# Mutating a minibinder against a Burkholderiaceae superoxide dismutase

The target, a superoxide dismutase from Burkholderiaceae (possibly a single domain of it), had this sequence: MKYLALLELGPDQQISALGPHLLCEEIAVWDAYRRGALREMYFQKDPLVVSLVLEAADTEAVRSELAKLPLIGHELLQARIVTMGPWLPLEKLFDKNLLKDNEHE

The starting design was an 85-residue minibinder: SEEDLDLYITVVSLKMKLHDAMKEYHREARENGESLEELREYFKKEVRAKFKSIIEEVPEGQKELAKQYEKVFLKEVDEFFEENQ

Folding the sequences together gives this model.
């Protein structure tokens, strides 16, 4: 099942606090992407928002995957899991073309 | 810094494209009986070329971090081909 997680800076955190962890974050992102747990990743700046499209069995598995990310584990970013129901139009907001859903395997 | 974050965003975007390409080319090479060793070296060469450009373009303060990302990427290419023999 696909889940959307929105990551934002934690309270009282600054972008400068992320720097020391970004190399390890890349390694963790690679591992999640390689395993098929992370499918898509998008960045917004000002404010910083990281959007993750995750493949997992349930929300507990999503939280387990997110906890492996150093920026989450160090409480520098906080995640909100967006419940994506069975309603097809929500999936279209994250895919530019409905026919492309099958490209994610 | 914001420059560290910009570099990270660039690197992650590159990694996702690299991984997708490696999966597709690996499947085709297996189906066609092509050399996986040659394909591994092709991707390592592409990584080195991309990071040469990135290192030249980033501010001086980010050049060492970009070199660290390159080393990690090269290791991750090797890991992909070791796991998908």
């Amino acid at each position: 099942m696909k889940y959307l997680a929105l990551l934002e800076l934690g309270p009282d955190q600054q972008i400068s606090a992320l720097g020391p962890h970004l190399l390890c974050e890349e390694i963790a992102v690679w591992d999640a992407y390689r395993r098929g747990a992370l499918r898509e990743m998008y960045f917004q700046k000002d404010p910083l928002v990281v959007s993750l499209v995750l493949e997992a069995a349930d929300t507990e598995a999503v939280r387990s995957e997110l906890a492996k990310l150093p920026l989450i584990g160090h409480e520098l970013l906080q995640a909100r899991i967006v419940t994506m129901g069975p309603w097809l139009p929500l999936e279209k907001l994250f895919d530019k073309n409905l026919l492309k859903d099958n490209e994610h395997e | 810094s914001e420059e560290d974050l910009d570099l990270y965003i660039t690197v992650v975007s590159l990694k996702m494209k690299l991984h997708d390409a490696m999966k597709e080319y690996h499947r085709e090479a297996r189906e066609n009986g092509e050399s996986l060793e040659e394909l591994r070296e092709y991707f390592k060469k592409e990584v080195r070329a991309k990071f040469k450009s990135i290192i030249e373009e980033v501010p001086e303060g980010q050049k060492e971090l970009a070199k660290q990302y390159e080393k990690v990427f090269l290791k991750e290419v090797d890991e992909f081909f070791e796991e998908n023999q």

The site combined a helical surface of the target, from Ile15 to Arg34, with a strand carrying Met41 and Phe43 and the loop residues Lys45 and Leu48. Hydrophobic and aromatic side chains such as Leu22, Trp30 and Tyr33 lay among charged ones, including Glu26. The binder met this surface with its first and third helices.

All structures and binding outcomes described here were predicted computationally, not measured. Each trial mutated the best design so far, termed the baseline, and was compared with it.

## Trial 1: Met16Phe/Glu76Gln

With Met16Phe/Glu76Gln, the predicted association with the target improved. In the first helix, Phe16 lay against the target's Tyr33 and Met41 as methionine had, but offered a rigid aromatic face. In the third, Gln76 stayed against the target's Trp30 while removing a negative charge from beside its Glu26. Either change could have helped, despite the loss of a hydrogen bond from binder Asp20 to target Tyr33. Both entered the baseline.

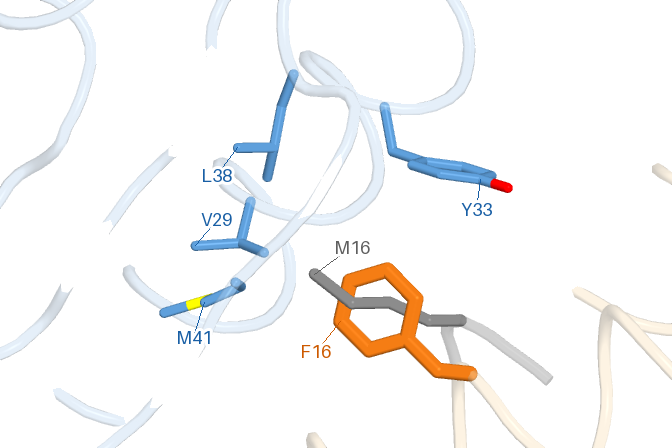
Met16Phe near the target's Val29, Tyr33, Leu38 and Met41, with the old side chain gray, the new one orange and target residues blue. These views use one predicted model apiece and draw its polar contacts as dashes; only those that persist from model to model count as bonds in the text.

## Trial 2: Ser1Met/Phe73Leu

In comparison to the baseline, the binder carrying Ser1Met/Phe73Leu showed a large loss of predicted affinity. The terminal Met1 made firmer contact with the target's Ser16, while Leu73 lost the phenylalanine's marginal contact with target Glu26. The binder's Leu5 and Val72 also came away from the target's Ile15 and Ile27, respectively. Phe73 may have supported the third helix more than its direct contact suggested. The baseline was retained.

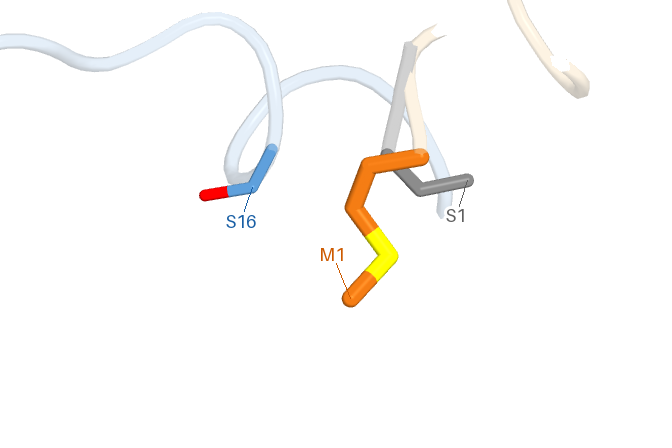
Ser1Met beside the target's Ser16.

## Trial 3: His19Tyr/Leu65Tyr

The His19Tyr/Leu65Tyr variant brought neither gain nor loss in predicted binding. Tyr19 rested on the target's Trp30 and Tyr33, one ring substituting for another, while Tyr65 gave up the leucine's faint contact with target Leu23. The interface was little altered, and neither mutation was kept.

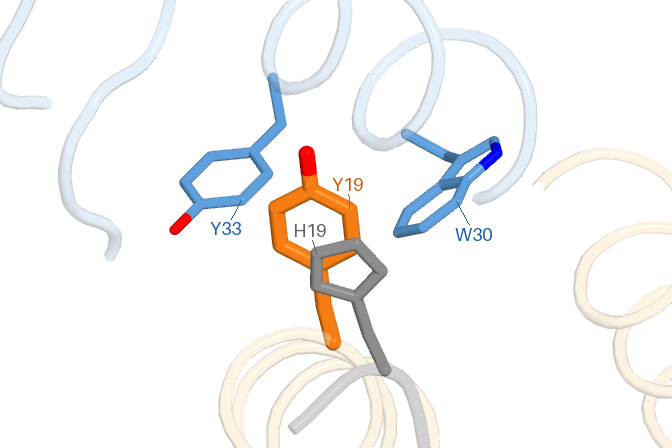
His19Tyr with the target's Trp30 and Tyr33.

## Trial 4: Leu5Asp/Ile9Glu/Glu79Arg

With Leu5Asp/Ile9Glu/Glu79Arg installed, the design was predicted to be a far inferior binder, and no reliable complex emerged. In the baseline, Leu5 had covered the target's Ile15 and Leu48, Ile9 had covered its Phe43 and Lys45, and Glu79 had paired with its Arg34. Placing carboxylates on largely nonpolar surface and turning a salt bridge into a like-charge pair were both plausible penalties. The variant was discarded.

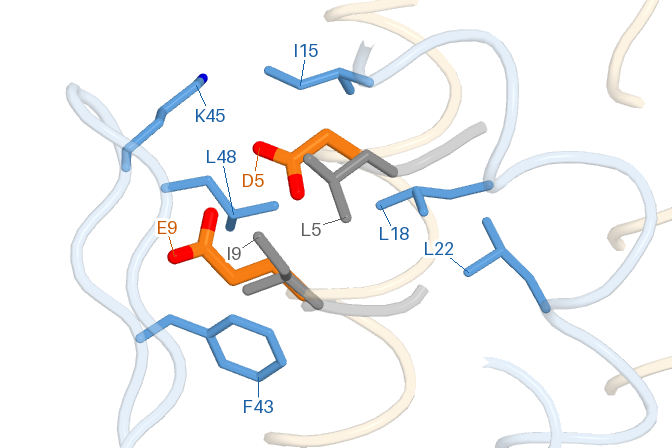
Leu5Asp and Ile9Glu with the target's Ile15, Leu18, Leu22, Phe43, Lys45 and Leu48.

## Trial 5: Asp4Ile/Gln76Ser

As for Asp4Ile/Gln76Ser, the binder ended up with better predicted binding. Ile4 settled on the target's Gly19 and Leu22, which aspartate had only grazed. The shorter Ser76 largely withdrew from target Trp30, and binder Leu5 lost touch with target Ile15. The added nonpolar contact or the reduced bulk beside the tryptophan might have accounted for the gain. Both mutations were carried forward.

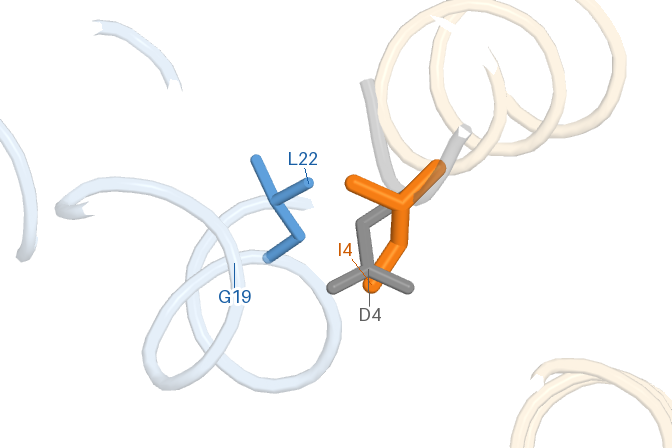
Asp4Ile beside the target's Gly19 and Leu22.

## Trial 6: Ile9Phe/Lys15Met

After Ile9Phe/Lys15Met, the modelled binder held the target much more loosely than the baseline did. Phe9 kept the isoleucine's partners, the target's Phe43 and Lys45. Met15 still lay on target Trp30 but could not reproduce the lysine's salt bridge to Glu26. Leaving that carboxylate unpaired was a likely cost, although the bulkier residue at position 9 may also have contributed. The baseline stood.

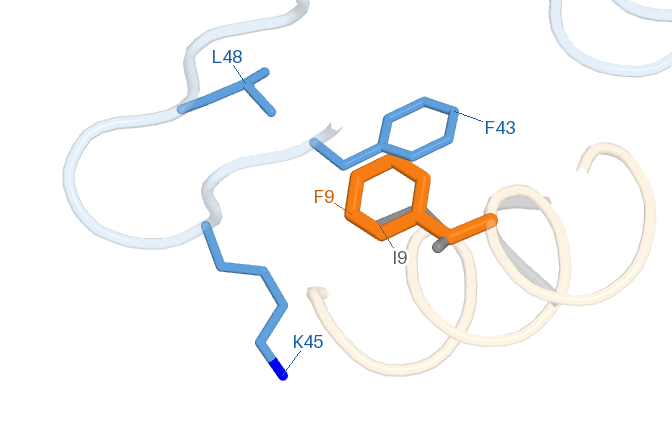
Ile9Phe with the target's Phe43, Lys45 and Leu48.

## Trial 7: Glu2Asn/Asp6Glu/Tyr8Asn

With Glu2Asn/Asp6Glu/Tyr8Asn, the predicted association deteriorated sharply, and the binder could not be placed with confidence. Asn2 removed a negative charge that had been near the target's Asp46, and Glu6 retained the charge that had paired with its Lys45. The most drastic change was at Tyr8, which had spanned the target's Leu22, Glu25, Glu26 and Phe43, a surface that asparagine was probably too small to cover. None was adopted.

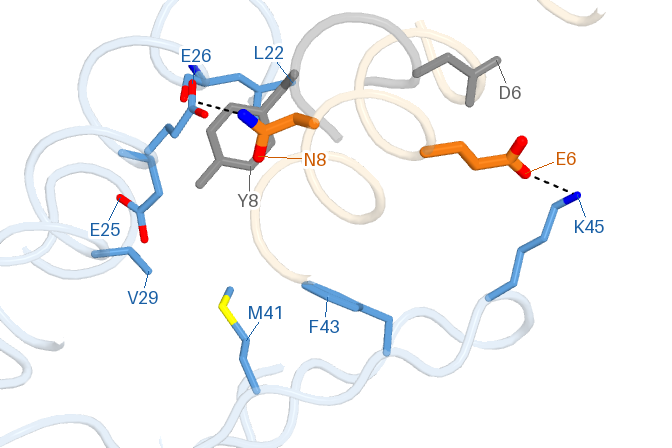
Tyr8Asn and Asp6Glu among the target's Leu22, Glu25, Glu26, Val29, Met41, Phe43 and Lys45.

## Trial 8: His19Trp/Tyr69Trp

Relative to the baseline, the binder carrying His19Trp/Tyr69Trp showed essentially no change in predicted affinity. Trp19 kept the target's Trp30 and Tyr33 and reached its Arg34, while Trp69 added target Leu22 to the existing contacts with Leu23 and Glu26. There was apparently room for larger rings, but the wider coverage brought no net benefit, and the baseline was unchanged.

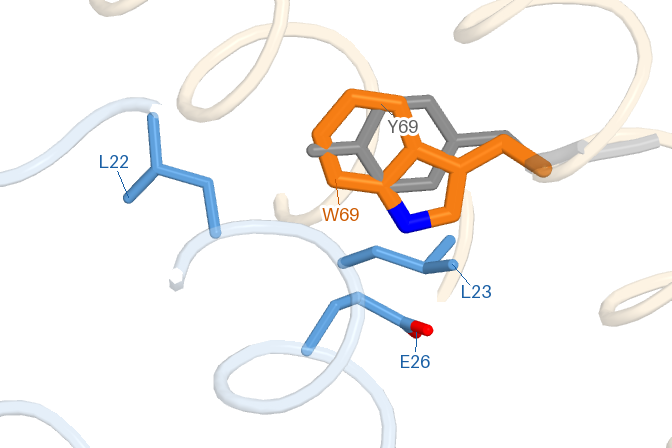
Tyr69Trp against the target's Leu22, Leu23 and Glu26.

## Trial 9: Ser1Ile/Tyr8Ile/Phe16Trp

The Ser1Ile/Tyr8Ile/Phe16Trp variant was predicted to bind far worse and was dropped. No dependable binding mode was found. Ser1 had touched the target's Ser16, but the likelier causes lay further along the chain. Isoleucine lacked the reach of Tyr8 between the target's helix and Phe43, and tryptophan may have been too large for the space Phe16 had occupied against its Tyr33 and Met41.

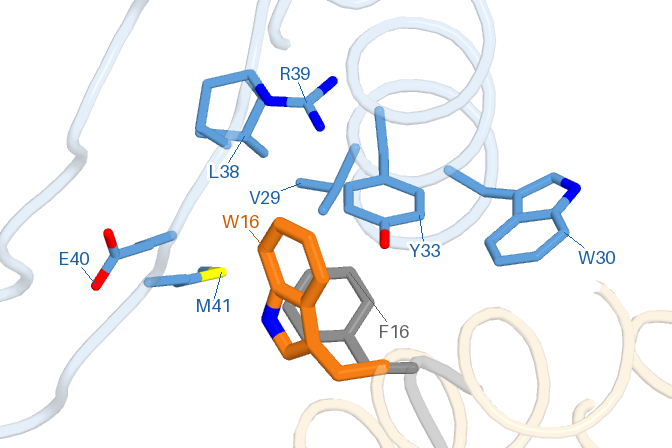
Phe16Trp among the target's Val29, Trp30, Tyr33, Leu38, Arg39, Glu40 and Met41.

## Trial 10: Lys15Tyr/Phe16Val

With Lys15Tyr/Phe16Val in place, the design was predicted to be a much poorer binder, again without a well-defined complex. Tyrosine lacked the charge with which Lys15 had engaged the target's Glu26, and valine offered less surface to its Tyr33 and Met41. Adjacent points of attachment were thus probably weakened together. The pair was rejected.

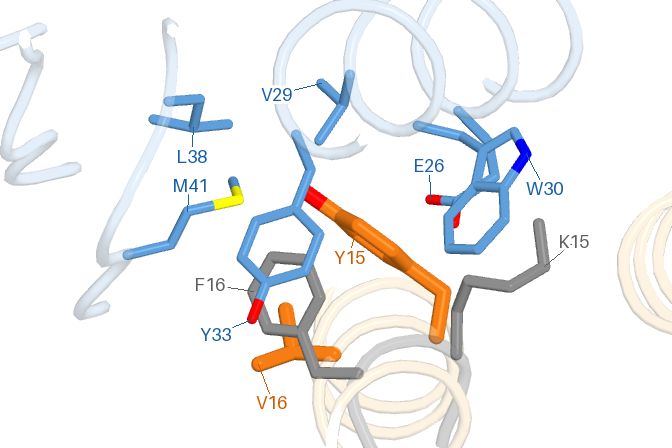
Lys15Tyr and Phe16Val with the target's Glu26, Val29, Trp30, Tyr33, Leu38 and Met41.

## Trial 11: Tyr8Asp/Tyr69Phe

As for Tyr8Asp/Tyr69Phe, the binder ended up binding far worse in the prediction. Phe69 preserved the contacts with the target's Leu23 and Glu26. Asp8 still touched the target's Leu22 and Glu26, but lost Glu25 and Phe43 and brought its own negative charge close to Glu26. Lost packing and repulsion made position 8 the more probable cause. Both tyrosines were retained.

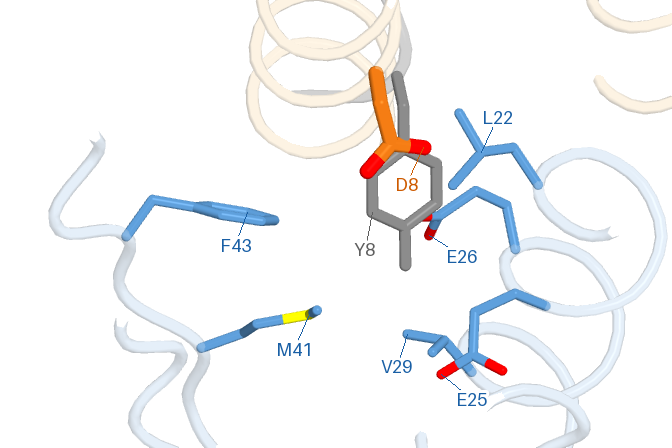
Tyr8Asp with the target's Leu22, Glu25, Glu26, Val29, Met41 and Phe43.

## Trial 12: Ile9Trp/Gln68Leu/Phe73Asn

After Ile9Trp/Gln68Leu/Phe73Asn, the predicted hold on the target was far looser than the baseline's. Trp9 shifted from the target's Lys45 towards Met41 and Tyr42 while remaining on Phe43, which the binder's Val12 no longer contacted. Leu68 stayed on target Leu23, and Asn73 remained marginal to target Glu26. The indole may have crowded its neighbour, or the loss of Phe73 may have unsettled the third helix. The variant was set aside.

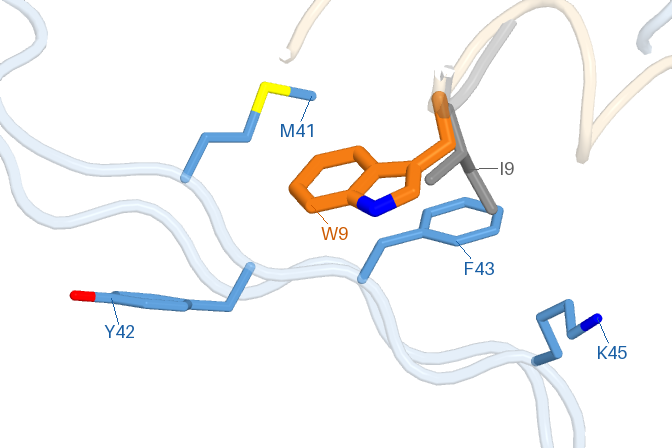
Ile9Trp against the target's Met41, Tyr42, Phe43 and Lys45.

## Trial 13: Lys15Gln/His19Val

With Lys15Gln/His19Val, the modelled association deteriorated. Val19 kept the histidine's contacts with the target's Trp30 and Tyr33, and binder Lys23 gained a hydrogen bond to Tyr33. Gln15 remained on Trp30 but forfeited the salt bridge to target Glu26, suggesting that a neutral polar group could not replace the charge. The baseline was kept.

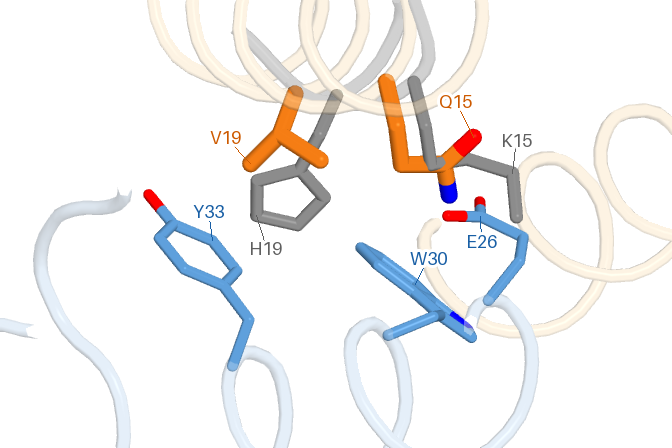
His19Val and Lys15Gln with the target's Glu26, Trp30 and Tyr33.

## Trial 14: Phe16Met/His19Val

Compared with the baseline, the binder carrying Phe16Met/His19Val showed a steep fall in predicted affinity. Val19 again lay on the target's Trp30 and Tyr33, and binder Glu79 gained a hydrogen bond to Trp30. The restored Met16, however, touched Tyr33 without reaching target Met41. This suggested that the phenyl ring was better at bridging the target's helix and strand, and the variant was not taken forward.

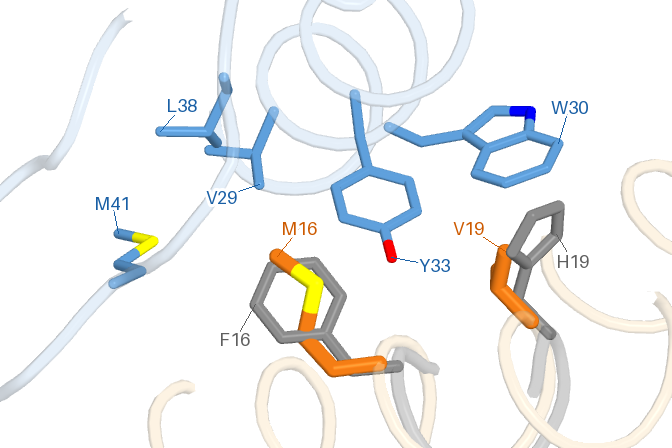
Phe16Met and His19Val with the target's Val29, Trp30, Tyr33, Leu38 and Met41.

## Trial 15: Leu5Glu/Phe16Gly

The Leu5Glu/Phe16Gly variant was also dropped, with far worse predicted binding and no trustworthy placement on the target. Glutamate introduced a charge where Leu5 had met the target's Leu48. Glycine removed the side chain that had lain on its Tyr33 and Met41, and may also have destabilised the binder's first helix.

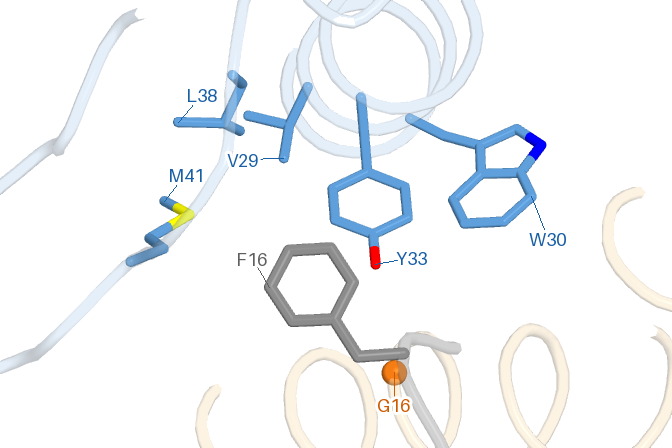
Phe16Gly, laid onto the baseline's pose, with the target's Val29, Trp30, Tyr33, Leu38 and Met41.

## Trial 16: Ile4Ala/Lys15Leu/Phe16Tyr

With Ile4Ala/Lys15Leu/Phe16Tyr installed, the design was expected to be a far inferior binder. Ala4 only brushed the target's Gly19 and Leu22, and Leu15 kept target Trp30 but lost the salt bridge to Glu26. Tyr16 stayed on the target's Tyr33 while exchanging Met41 for Glu40, perhaps to accommodate its hydroxyl. The costs could not be separated, and the baseline stood.

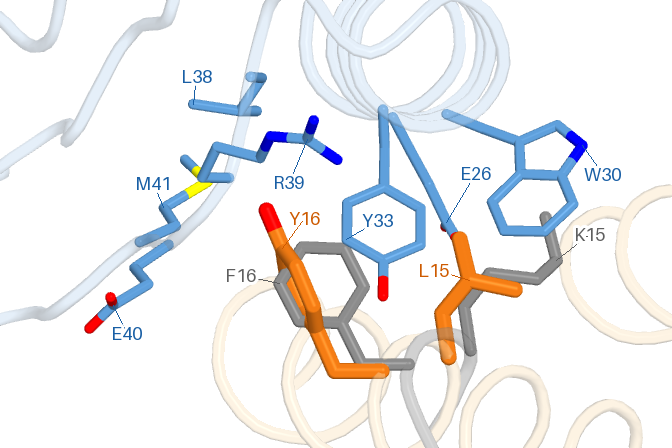
Phe16Tyr and Lys15Leu with the target's Glu26, Trp30, Tyr33, Leu38, Arg39, Glu40 and Met41.

## Trial 17: Ile4Asp/Ser13Asn/His19Val

As for Ile4Asp/Ser13Asn/His19Val, predicted binding ended up better, and this variant became the baseline. The restored Asp4 drew back from the target's Gly19 and Leu22, showing that isoleucine was dispensable, and Asn13 made slight new contact with target Phe43. Val19 held the target's Trp30 and Tyr33, and binder Lys23 again hydrogen-bonded to Tyr33. The binder's Leu5 and Val12 regained the target's Ile15 and Met41, respectively.

No single mutation could be credited. Because valine appeared here with both Lys15 and Phe16 intact, its earlier poor outcomes probably reflected the accompanying mutations.

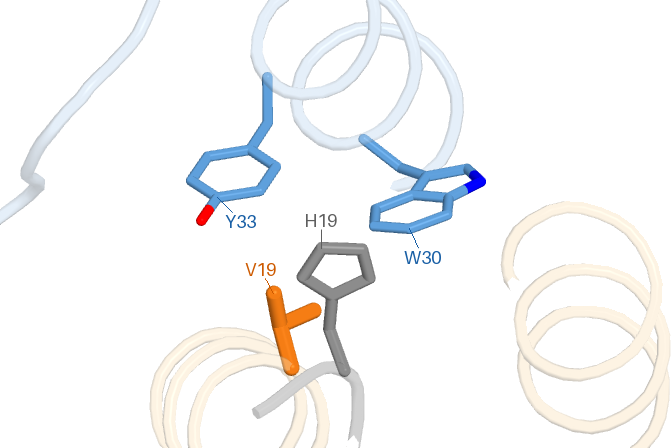
His19Val against the target's Trp30 and Tyr33.

## The best design

The design from trial 17 was the best overall. It differed from the start by Ser13Asn/Met16Phe/His19Val/Glu76Ser, and was predicted to bind far better, through a confidently modelled interface.

Its sequence was: SEEDLDLYITVVNLKFKLVDAMKEYHREARENGESLEELREYFKKEVRAKFKSIIEEVPEGQKELAKQYEKVFLKSVDEFFEENQ

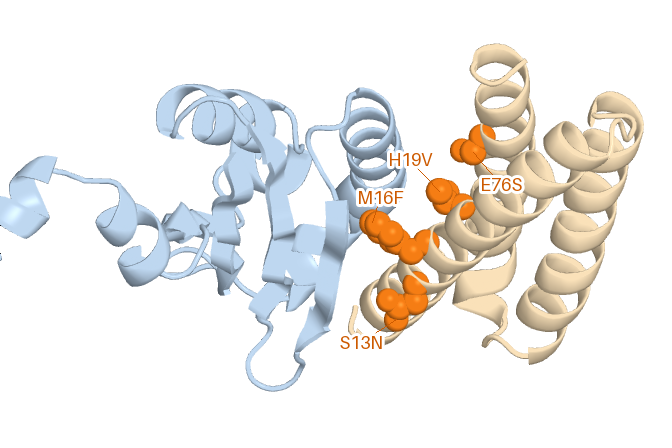
The final complex, with the target pale blue, the binder pale orange and side chains that differ from the start shown as orange spheres.

## What the predictions favored

Since mutations were always combined, preferences at individual positions remained inferences. The binder's first helix appeared to carry the interface. The predictions favored Tyr8 across the target's Leu22, Glu25, Glu26 and Phe43, a positively charged Lys15 opposite its Glu26, and Phe16 between its Tyr33 and Met41. Aliphatic Leu5, Ile9 and Val12 covered the adjoining nonpolar surface, with Asp6 paired to target Lys45. Binder position 19 was permissive, accepting rings or valine against the target's Trp30 and Tyr33.

On the third helix, the favored design placed Gln68, Tyr69 and Val72 against the target's Leu23, Glu26 and Ile27. A small, neutral Ser76 hydrogen-bonded to target Trp30, while Glu79 and Glu83 paired with target Arg34. Phe73 seemed worth preserving despite its scant direct contact.

The predictions disfavored variants with acids at binder position 5, acidic or aromatic residues at 9, smaller residues at 8, an uncharged residue at 15, or any tested replacement of Phe16. They also argued against bringing negative charge close to the target's Glu26. Overall, they favored side chains matched in size and charge to the site over those that simply covered more of it.